Engineer: The target is a MutS-like N-terminal domain from a Bacteroides protein: MIELFDNLKNIYPDKIILLRIDNYYELYREDAKRASGVLHINALTRIVNDEDISVIRFHMQDLSRNLEKLVRGGLKVAIYDDKL

The starting nanobody, numbered sequentially rather than by an antibody scheme, is: QVQLQESGGGLVQAGGSLRLSCAASGNSISNYVLGWYRQAPGKEREFVAGIAGEATNYADSVKGRFTISRDNAKNTVYLQMNSLKPEDTAVYYCAAFRSRYSSSYWGQGTQVTVSS

Here is the predicted structure of the unmutated complex.
């Protein structure tokens, strides 16, 4: 996941990346910190490859509401939904 | 899972062009975030170009000279490299990424050498 996120940031450097993971959207690193302030969702720490990574997540049913908040907060958003 | 094989590398004079190909097997590339990376001797691997759906981006050092594309029917990713410079000398890697818990797939690399 973190390699995918980092490569998406290379493609969309000016956007907040929402990754679909099962029934949730997740944000990582600086994106998580920025979104935490806008959405008022506490960031969690996840250890990946011995690195502490900031993460926030929310259920997919809240996508429309949270996307609106992010855009109103001045953030550009890209949504990645990995379909089989 | 997907297997990736790069080809098209070689020796070229500065100012020349090369087209790299990355043939994929085992799965369709249409479902992956795709990229080209390179690693010069003594340096860390660096991003060169990426494609996700219709979106593309490039490292500043190659912008305007390199073009990433894909052909889903041939299951192949391309890197067109124009106006090559000696600084572009590196091993070039193709990579594919998918969000099912950080699956990443890499080719073995192809050498590009740009002589002055």
């Amino acid at each position: 996941m973190i390699e995918l996120f980092d490569n998406l940031k290379n493609i969309y450097p000016d956007k907040i990346i929402l990754l679909r993971i099962d029934n949730y959207y997740e944000l990582y690193r600086e994106d998580a910190k920025r979104a935490s302030g806008v959405l008022h969702i506490n960031a969690l720490t996840r250890i990946v490859n011995d690195e502490d990574i900031s993460v926030i997540r929310f259920h997919m049913q809240d996508l429309s509401r949270n996307l609106e908040k992010l855009v109103r907060g001045g953030l550009k958003v890209a949504i990645y939904d990995d379909k089989l | 899972q997907v297997q990736l094989q790069e080809s098209g590398g070689g020796l070229v004079q500065a100012g020349g062009s090369l087209r790299l190909s990355c043939a994929a097997s085992g799965n369709s590339i249409s479902n992956y975030v795709l990229g080209w990376y390179r690693q010069a001797p003594g340096k860390e691997r660096e991003f060169v170009a990426g494609i996700a759906g219709e979106a593309t981006n490039y490292a500043d050092s190659v912008k305007g000279r390199f073009t990433i594309s894909r052909d889903n029917a041939k299951n192949t990713v391309y890197l067109q490299m124009n106006s090559l410079k000696p600084e572009d000398t590196a091993v070039y890697y193709c990579a594919a990424f998918r969000s099912r818990y950080s699956s990443s797939y890499w080719g073995q690399g192809t050498q590009v050498t740009v002589s002055s």

Where does it sit?

Analyst: Against the target's first helix, from Glu3 to Ile11, and nearby Met1, Tyr12, Ile21, Tyr80 and Asp82. All structures and binding changes here are computed, and none is confirmed by measurement. Mutated residues are always the binder's, and their contacts the target's.

Engineer: Round one puts aspartate in place of Ala52, tyrosine in place of Phe97 and histidine in place of Arg100. Ala52 packs on Ile11, and Phe97 on Glu3, Leu4 and Asn7; Arg100 has no steady partner.

Analyst: Predicted binding is reduced, and no reliable pose emerges. A charge against hydrophobic Ile11 may be costly, but the mutations aren't separated.

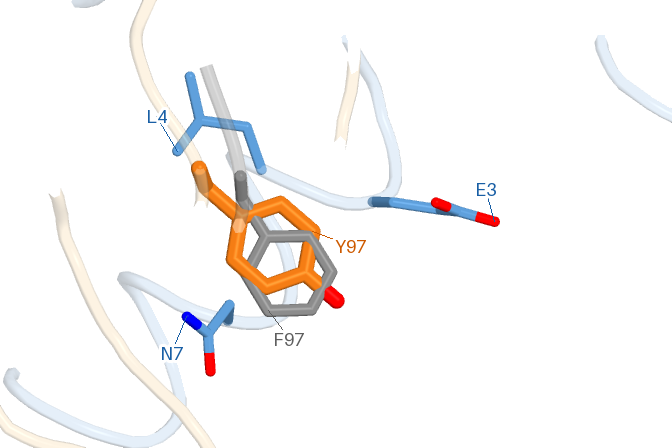
Tyrosine in place of Phe97 near Glu3, Leu4 and Asn7, with old side chains gray, new ones orange and target residues blue. Here and below, any dashes link polar atoms that lie close in one sampled model; the text goes by what most predictions agree on, which may be fewer bonds.

Engineer: What about leucine, valine, lysine and methionine in place of Phe97, Arg98, Ser99 and Arg100? Arg98 forms a salt bridge with Asp82, which Ser99's backbone also hydrogen-bonds.

Analyst: Predicted affinity is far lower, with no dependable pose. Rewriting this stretch of CDR3 probably disturbs both the helix packing and the hold on Asp82.

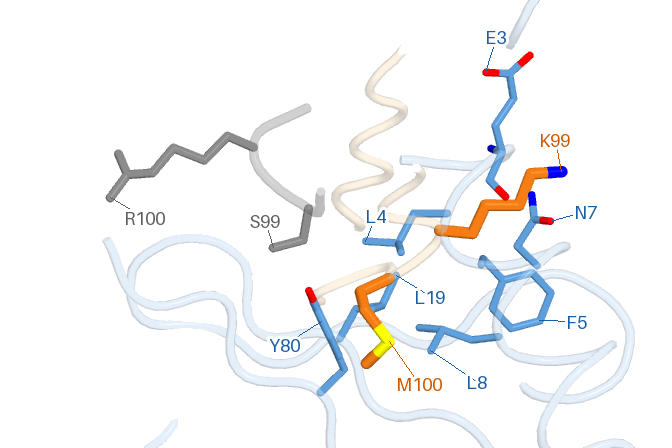
Methionine at 100 and lysine at 99, overlaid on the earlier pose near Leu4, Leu19 and Tyr80.

Engineer: Next come proline in place of Ala55, phenylalanine in place of Tyr101 and asparagine in place of Ser104. The originals touch Tyr12, Ile21 and Glu3, respectively.

Analyst: That is inferior by the score, and its placement is uncertain. Proline might distort CDR2, though all three contacts are at stake.

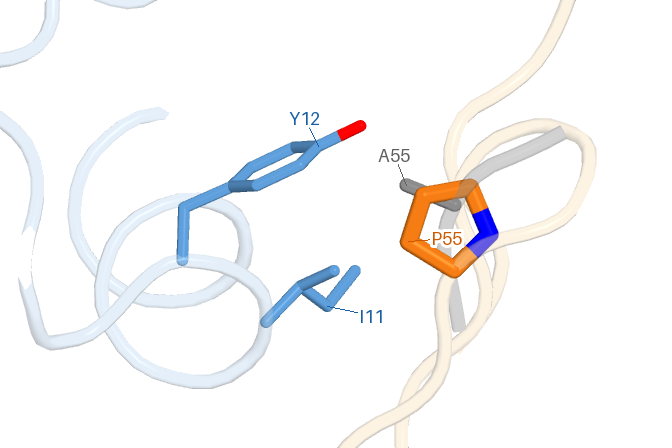
Proline in place of Ala55, beside Ile11 and Tyr12.

Engineer: And valine in place of Asn57, aspartate in place of Ser99 and proline in place of Ser102? Asn57 hydrogen-bonds Asn10's backbone and packs on Ile11; Ser99 bonds to Asp82, and Ser102 to Met1.

Analyst: Predicted binding is much weaker, without a trustworthy pose. Valine's side chain cannot hydrogen-bond, and aspartate may repel Asp82.

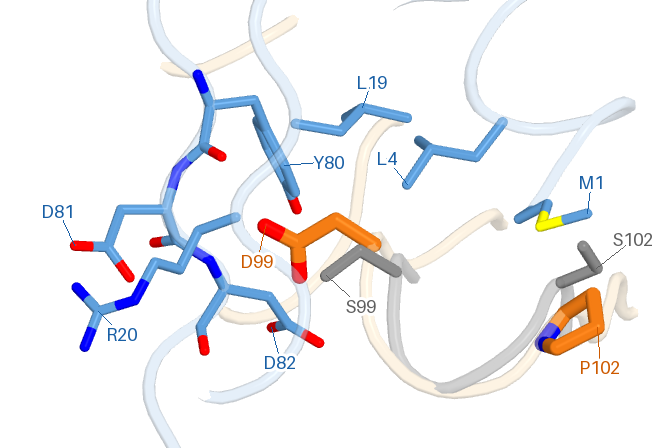
Aspartate at 99 and proline at 102, overlaid on the earlier pose near Met1 and Asp82.

Engineer: Round five has tyrosine in place of both Arg98 and Ser104, the partners of Asp82 and Glu3, plus methionine in place of the uncontacted Arg100.

Analyst: Predicted affinity is lower, and the docking is unresolved. Removing two positive charges near an acidic patch could contribute.

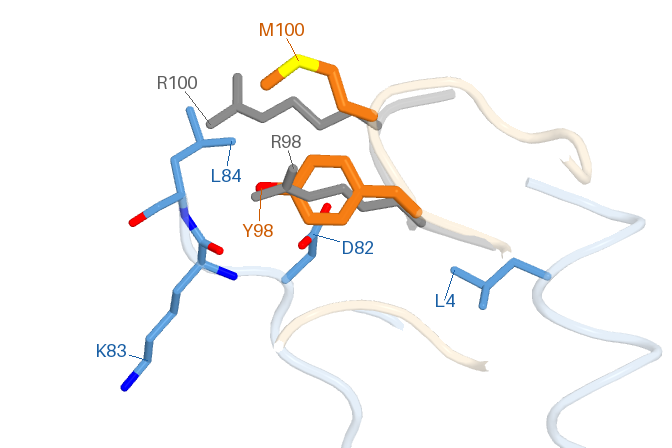
Methionine at 100 and tyrosine at 98, overlaid on the earlier pose near Leu4 and Asp82.

Engineer: Suppose valine at 57 and aspartate at 99 return, with methionine in place of Tyr32, which has no steady contact, and leucine in place of Ile51, which grazes Ile11.

Analyst: Predicted binding is greatly reduced, again with no settled pose. Suspicion falls on the pair shared with round four, without singling out either.

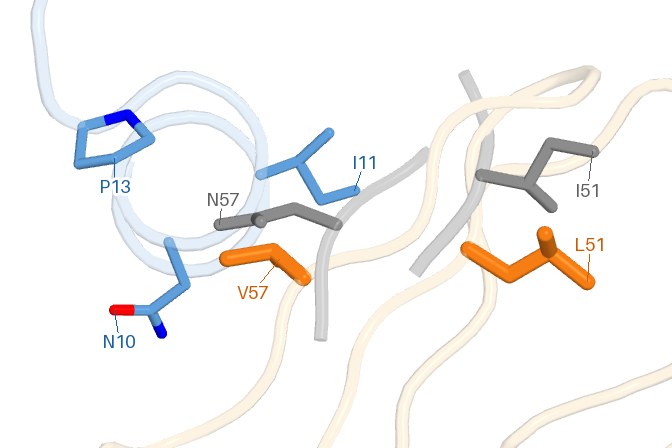
Valine in place of Asn57 and leucine in place of Ile51, near Asn10 and Ile11.

Engineer: Now take lysine in place of Asn31, isoleucine in place of Gly35, threonine in place of Ala55 and histidine in place of Arg100. Asn31 brushes Tyr80 and Ala55 packs on Tyr12; the others lack steady contacts.

Analyst: Predicted binding is improved, making this the best design so far. Lys31 and His100 make backbone hydrogen bonds to Tyr80 and Asp82. Ile35 packs on Asn7, while Thr55 packs on Ile11 and Tyr12 and hydrogen-bonds the latter. The binder's Ala52 also gains Tyr12, and its Ser99 gains Arg20's backbone. The fit looks closer throughout, so the credit is shared.

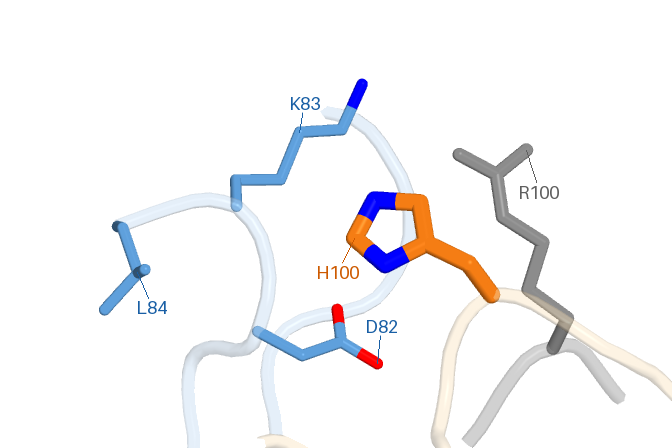
Histidine in place of Arg100, near Asp82, Lys83 and Leu84.

Engineer: From there, what about arginine in place of His100, which bonds to Asp82, and threonine in place of Ser104, now only skimming Glu3?

Analyst: Predicted binding is far weaker, and the pose becomes unreliable. Histidine may suit this arrangement better, though threonine could be responsible.

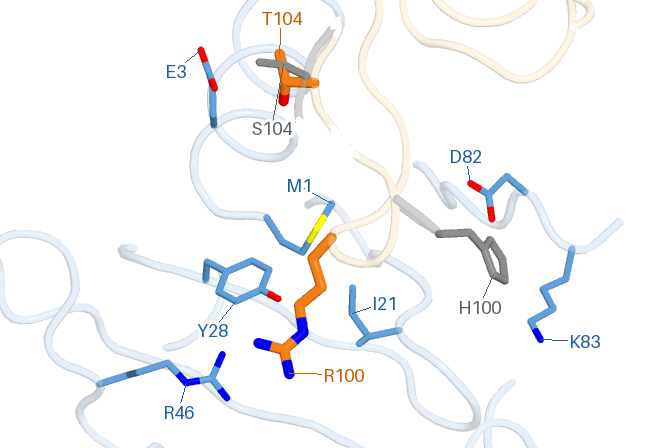
Arginine at 100 and threonine at 104, overlaid on the earlier pose near Glu3 and Asp82.

Engineer: Round nine puts glycine in place of Ile35, alanine in place of Thr55 and glycine in place of Arg98. That involves the contacts with Asn7, Ile11, Tyr12 and Asp82.

Analyst: It is inferior by the score. Gly35 loses Asn7, Ala55 keeps only Tyr12 packing, and Gly98 just grazes Leu4. The binder's Tyr37 gains a bond to Asn10, but the Ala52 and Ser99 gains from round seven vanish. Smaller side chains probably loosen the fit.

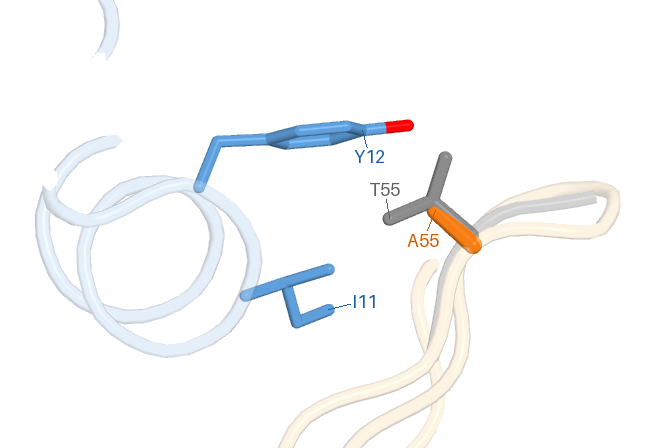
Alanine in place of Thr55, beside Ile11 and Tyr12.

Engineer: How about tyrosine in place of Phe97, still on Glu3, Leu4 and Asn7, and proline in place of Ser102, now without a steady partner?

Analyst: Predicted affinity is higher, and both carry forward. Tyr97 packs on Glu3 and Leu4 and hydrogen-bonds Glu3, plausibly through its new hydroxyl. Pro102 makes no lasting contact, and the binder's Arg98 loses its salt bridge. Both mutations appeared in weaker predictions earlier, so context matters.

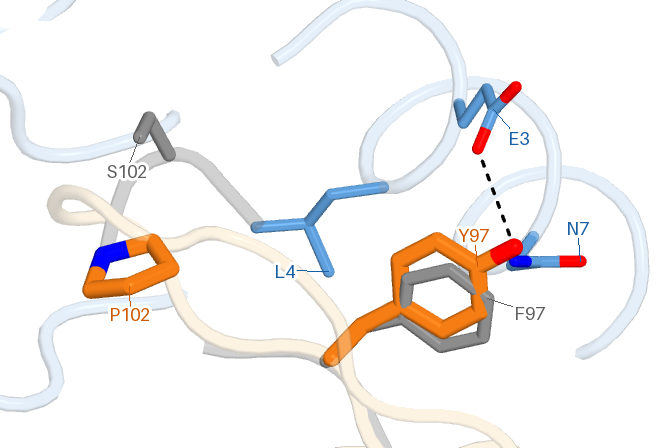
Tyrosine in place of Phe97 and proline in place of Ser102, with Glu3, Leu4 and Asn7.

Engineer: Next are leucine, histidine, glycine and alanine in place of Ile35, Ile51, Asn57 and Ser104. Ile35 rests on Asn7 and Asn57 on Asn10 and Ile11; the others make glancing contacts.

Analyst: Predicted binding is sharply reduced, leaving no credible pose. Losing the Asn57 side chain is one candidate cause.

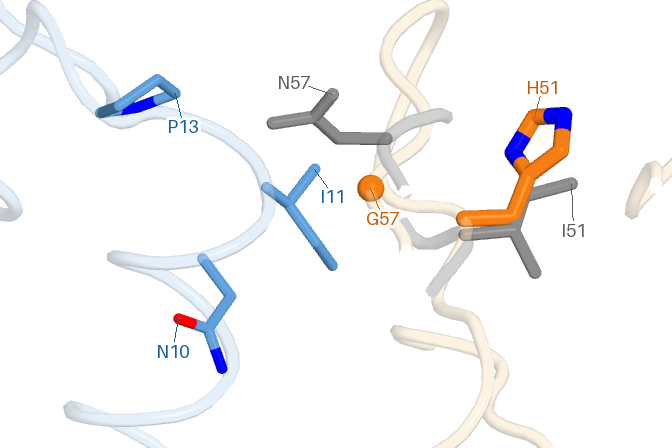
Glycine in place of Asn57 and histidine in place of Ile51, near Asn10 and Ile11.

Engineer: And alanine, phenylalanine and arginine back in place of Thr55, Tyr97 and His100, plus arginine in place of Ser104? The first three hydrogen-bond Tyr12, Glu3 and Asp82; Ser104 skims Glu3.

Analyst: That is far inferior by the score, with the placement undetermined. Giving up several polar contacts together may explain it.

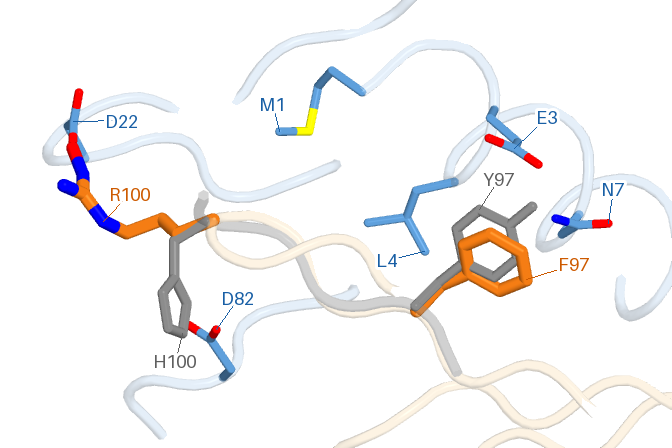
Phenylalanine in place of Tyr97 and arginine in place of His100, near Glu3 and Asp82.

Engineer: Round thirteen has aspartate in place of Ala52, which lies against Ile11 and Tyr12, and alanine in place of Ser99, which packs on Tyr80 and hydrogen-bonds Arg20 and Asp82.

Analyst: Predicted affinity is much lower, and no pose is convincing. Either a crowded charge at 52 or the missing hydroxyl at 99 could be the cause.

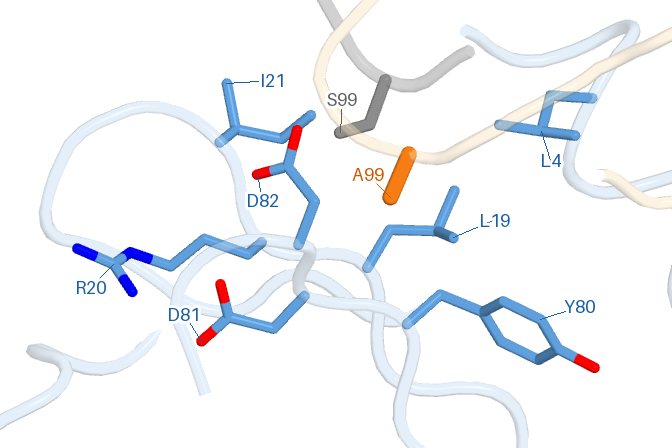
Alanine in place of Ser99, near Arg20, Tyr80 and Asp82.

Engineer: Consider aspartate in place of both Tyr32 and Asn57, valine in place of Thr55 and leucine in place of Tyr101. Tyr32 brushes Tyr80, Thr55 and Asn57 cover Asn10 to Tyr12, and Tyr101 is now free.

Analyst: Predicted binding is much weaker, and the binder docks differently. Val55 meets Gln61, while Asp57 pairs with Arg65 but sits near like-charged Asp62. Asp32 and Leu101 find no steady partners. CDR2's original hydrogen bonds may help fix the orientation.

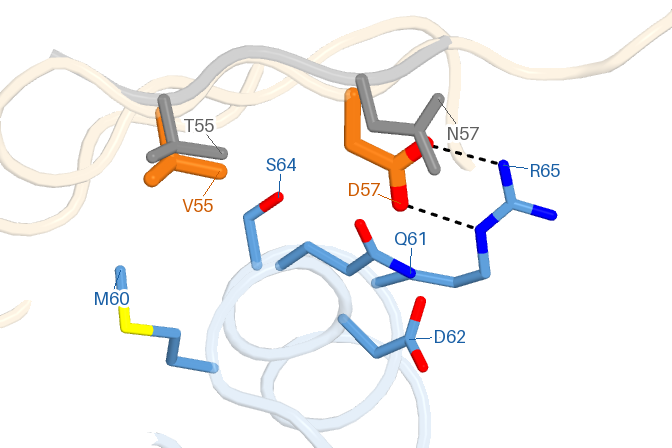
Aspartate at 57 and valine at 55 near Gln61, Asp62 and Arg65, with the old binder overlaid on the new pose.

Engineer: What about alanine in place of Ser99 again, with serine in place of Glu54 and glutamine in place of Tyr58, two positions without steady contacts?

Analyst: This is superior by the score and becomes the best design so far. Ala99 keeps the Tyr80 packing and the backbone bond to Asp82, while Ser54 and Gln58 stay out of contact. The contacts don't explain the gain. Still, the hydroxyl at 99 looks dispensable, which points to Asp52 in round thirteen.

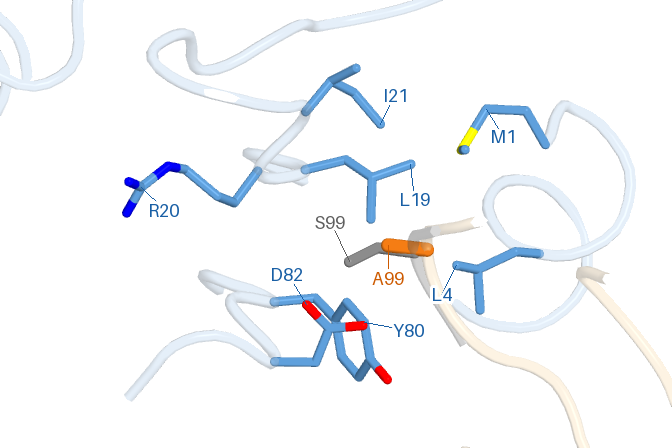
Alanine in place of Ser99, near Leu4, Tyr80 and Asp82.

Engineer: Then take glycine in place of Val33, aspartate in place of Asn57 and leucine in place of His100. Val33 packs on Leu4, Leu8 and Tyr80, Asn57 bonds to Asn10, and His100 to Asp82.

Analyst: Predicted binding is heavily reduced, with no firm pose. Glycine probably leaves a hydrophobic gap, and neither other replacement can donate a side-chain hydrogen bond.

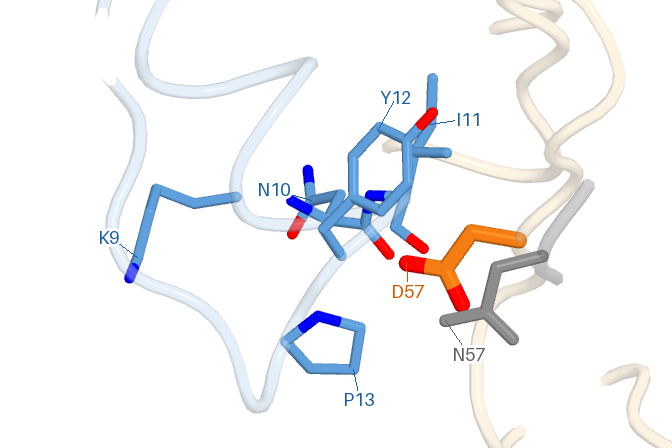
Aspartate in place of Asn57, overlaid on the earlier pose near Asn10 and Ile11.

Engineer: And alanine in place of Gly50 with tyrosine in place of Ile51? Both originals only graze Ile11.

Analyst: Predicted affinity is far lower, and the pose is uncertain. Extra bulk may crowd Ile11 or reshape CDR2.

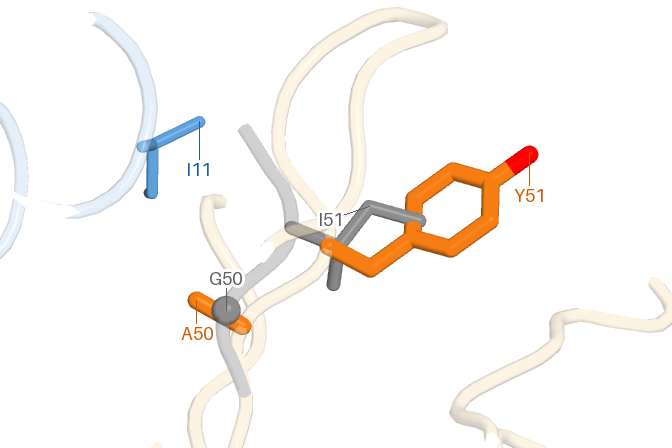
Alanine in place of Gly50 and tyrosine in place of Ile51, beside Ile11.

Engineer: Which design is best overall?

Analyst: Round fifteen's, with a confidently modelled interface and far stronger predicted binding than the start: QVQLQESGGGLVQAGGSLRLSCAASGNSISKYVLIWYRQAPGKEREFVAGIAGSTTNQADSVKGRFTISRDNAKNTVYLQMNSLKPEDTAVYYCAAYRAHYPSSYWGQGTQVTVSS

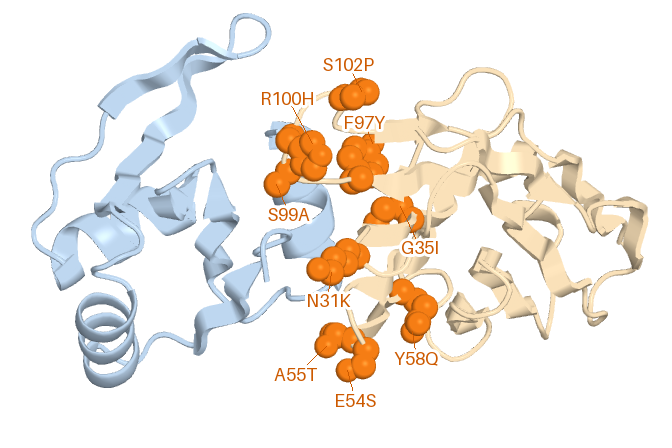
The final complex, target pale blue and binder pale orange, with side chains that differ from the start as orange spheres.

Engineer: So what does this target want?

Analyst: The predictions favor hydrophobic packing edged with hydrogen bonds, though no mutation is isolated. On the binder, Val33 covers the target's Leu4, Leu8 and Tyr80, while Ile35, Tyr37 and Phe47 meet Asn7 and Asn10. The target's stretch from Asn10 to Tyr12 suits small Ala52 and neutral, polar Thr55 and Asn57. Its Glu3 and Asp82 suit hydrogen-bonding rings, the binder's Tyr97 and His100, with binder Lys31 and Ala99 adding backbone bonds to Tyr80 and Asp82. The predictions discourage aspartate at binder positions 52 and 99, replacing Asn57, and added bulk at 50 and 51.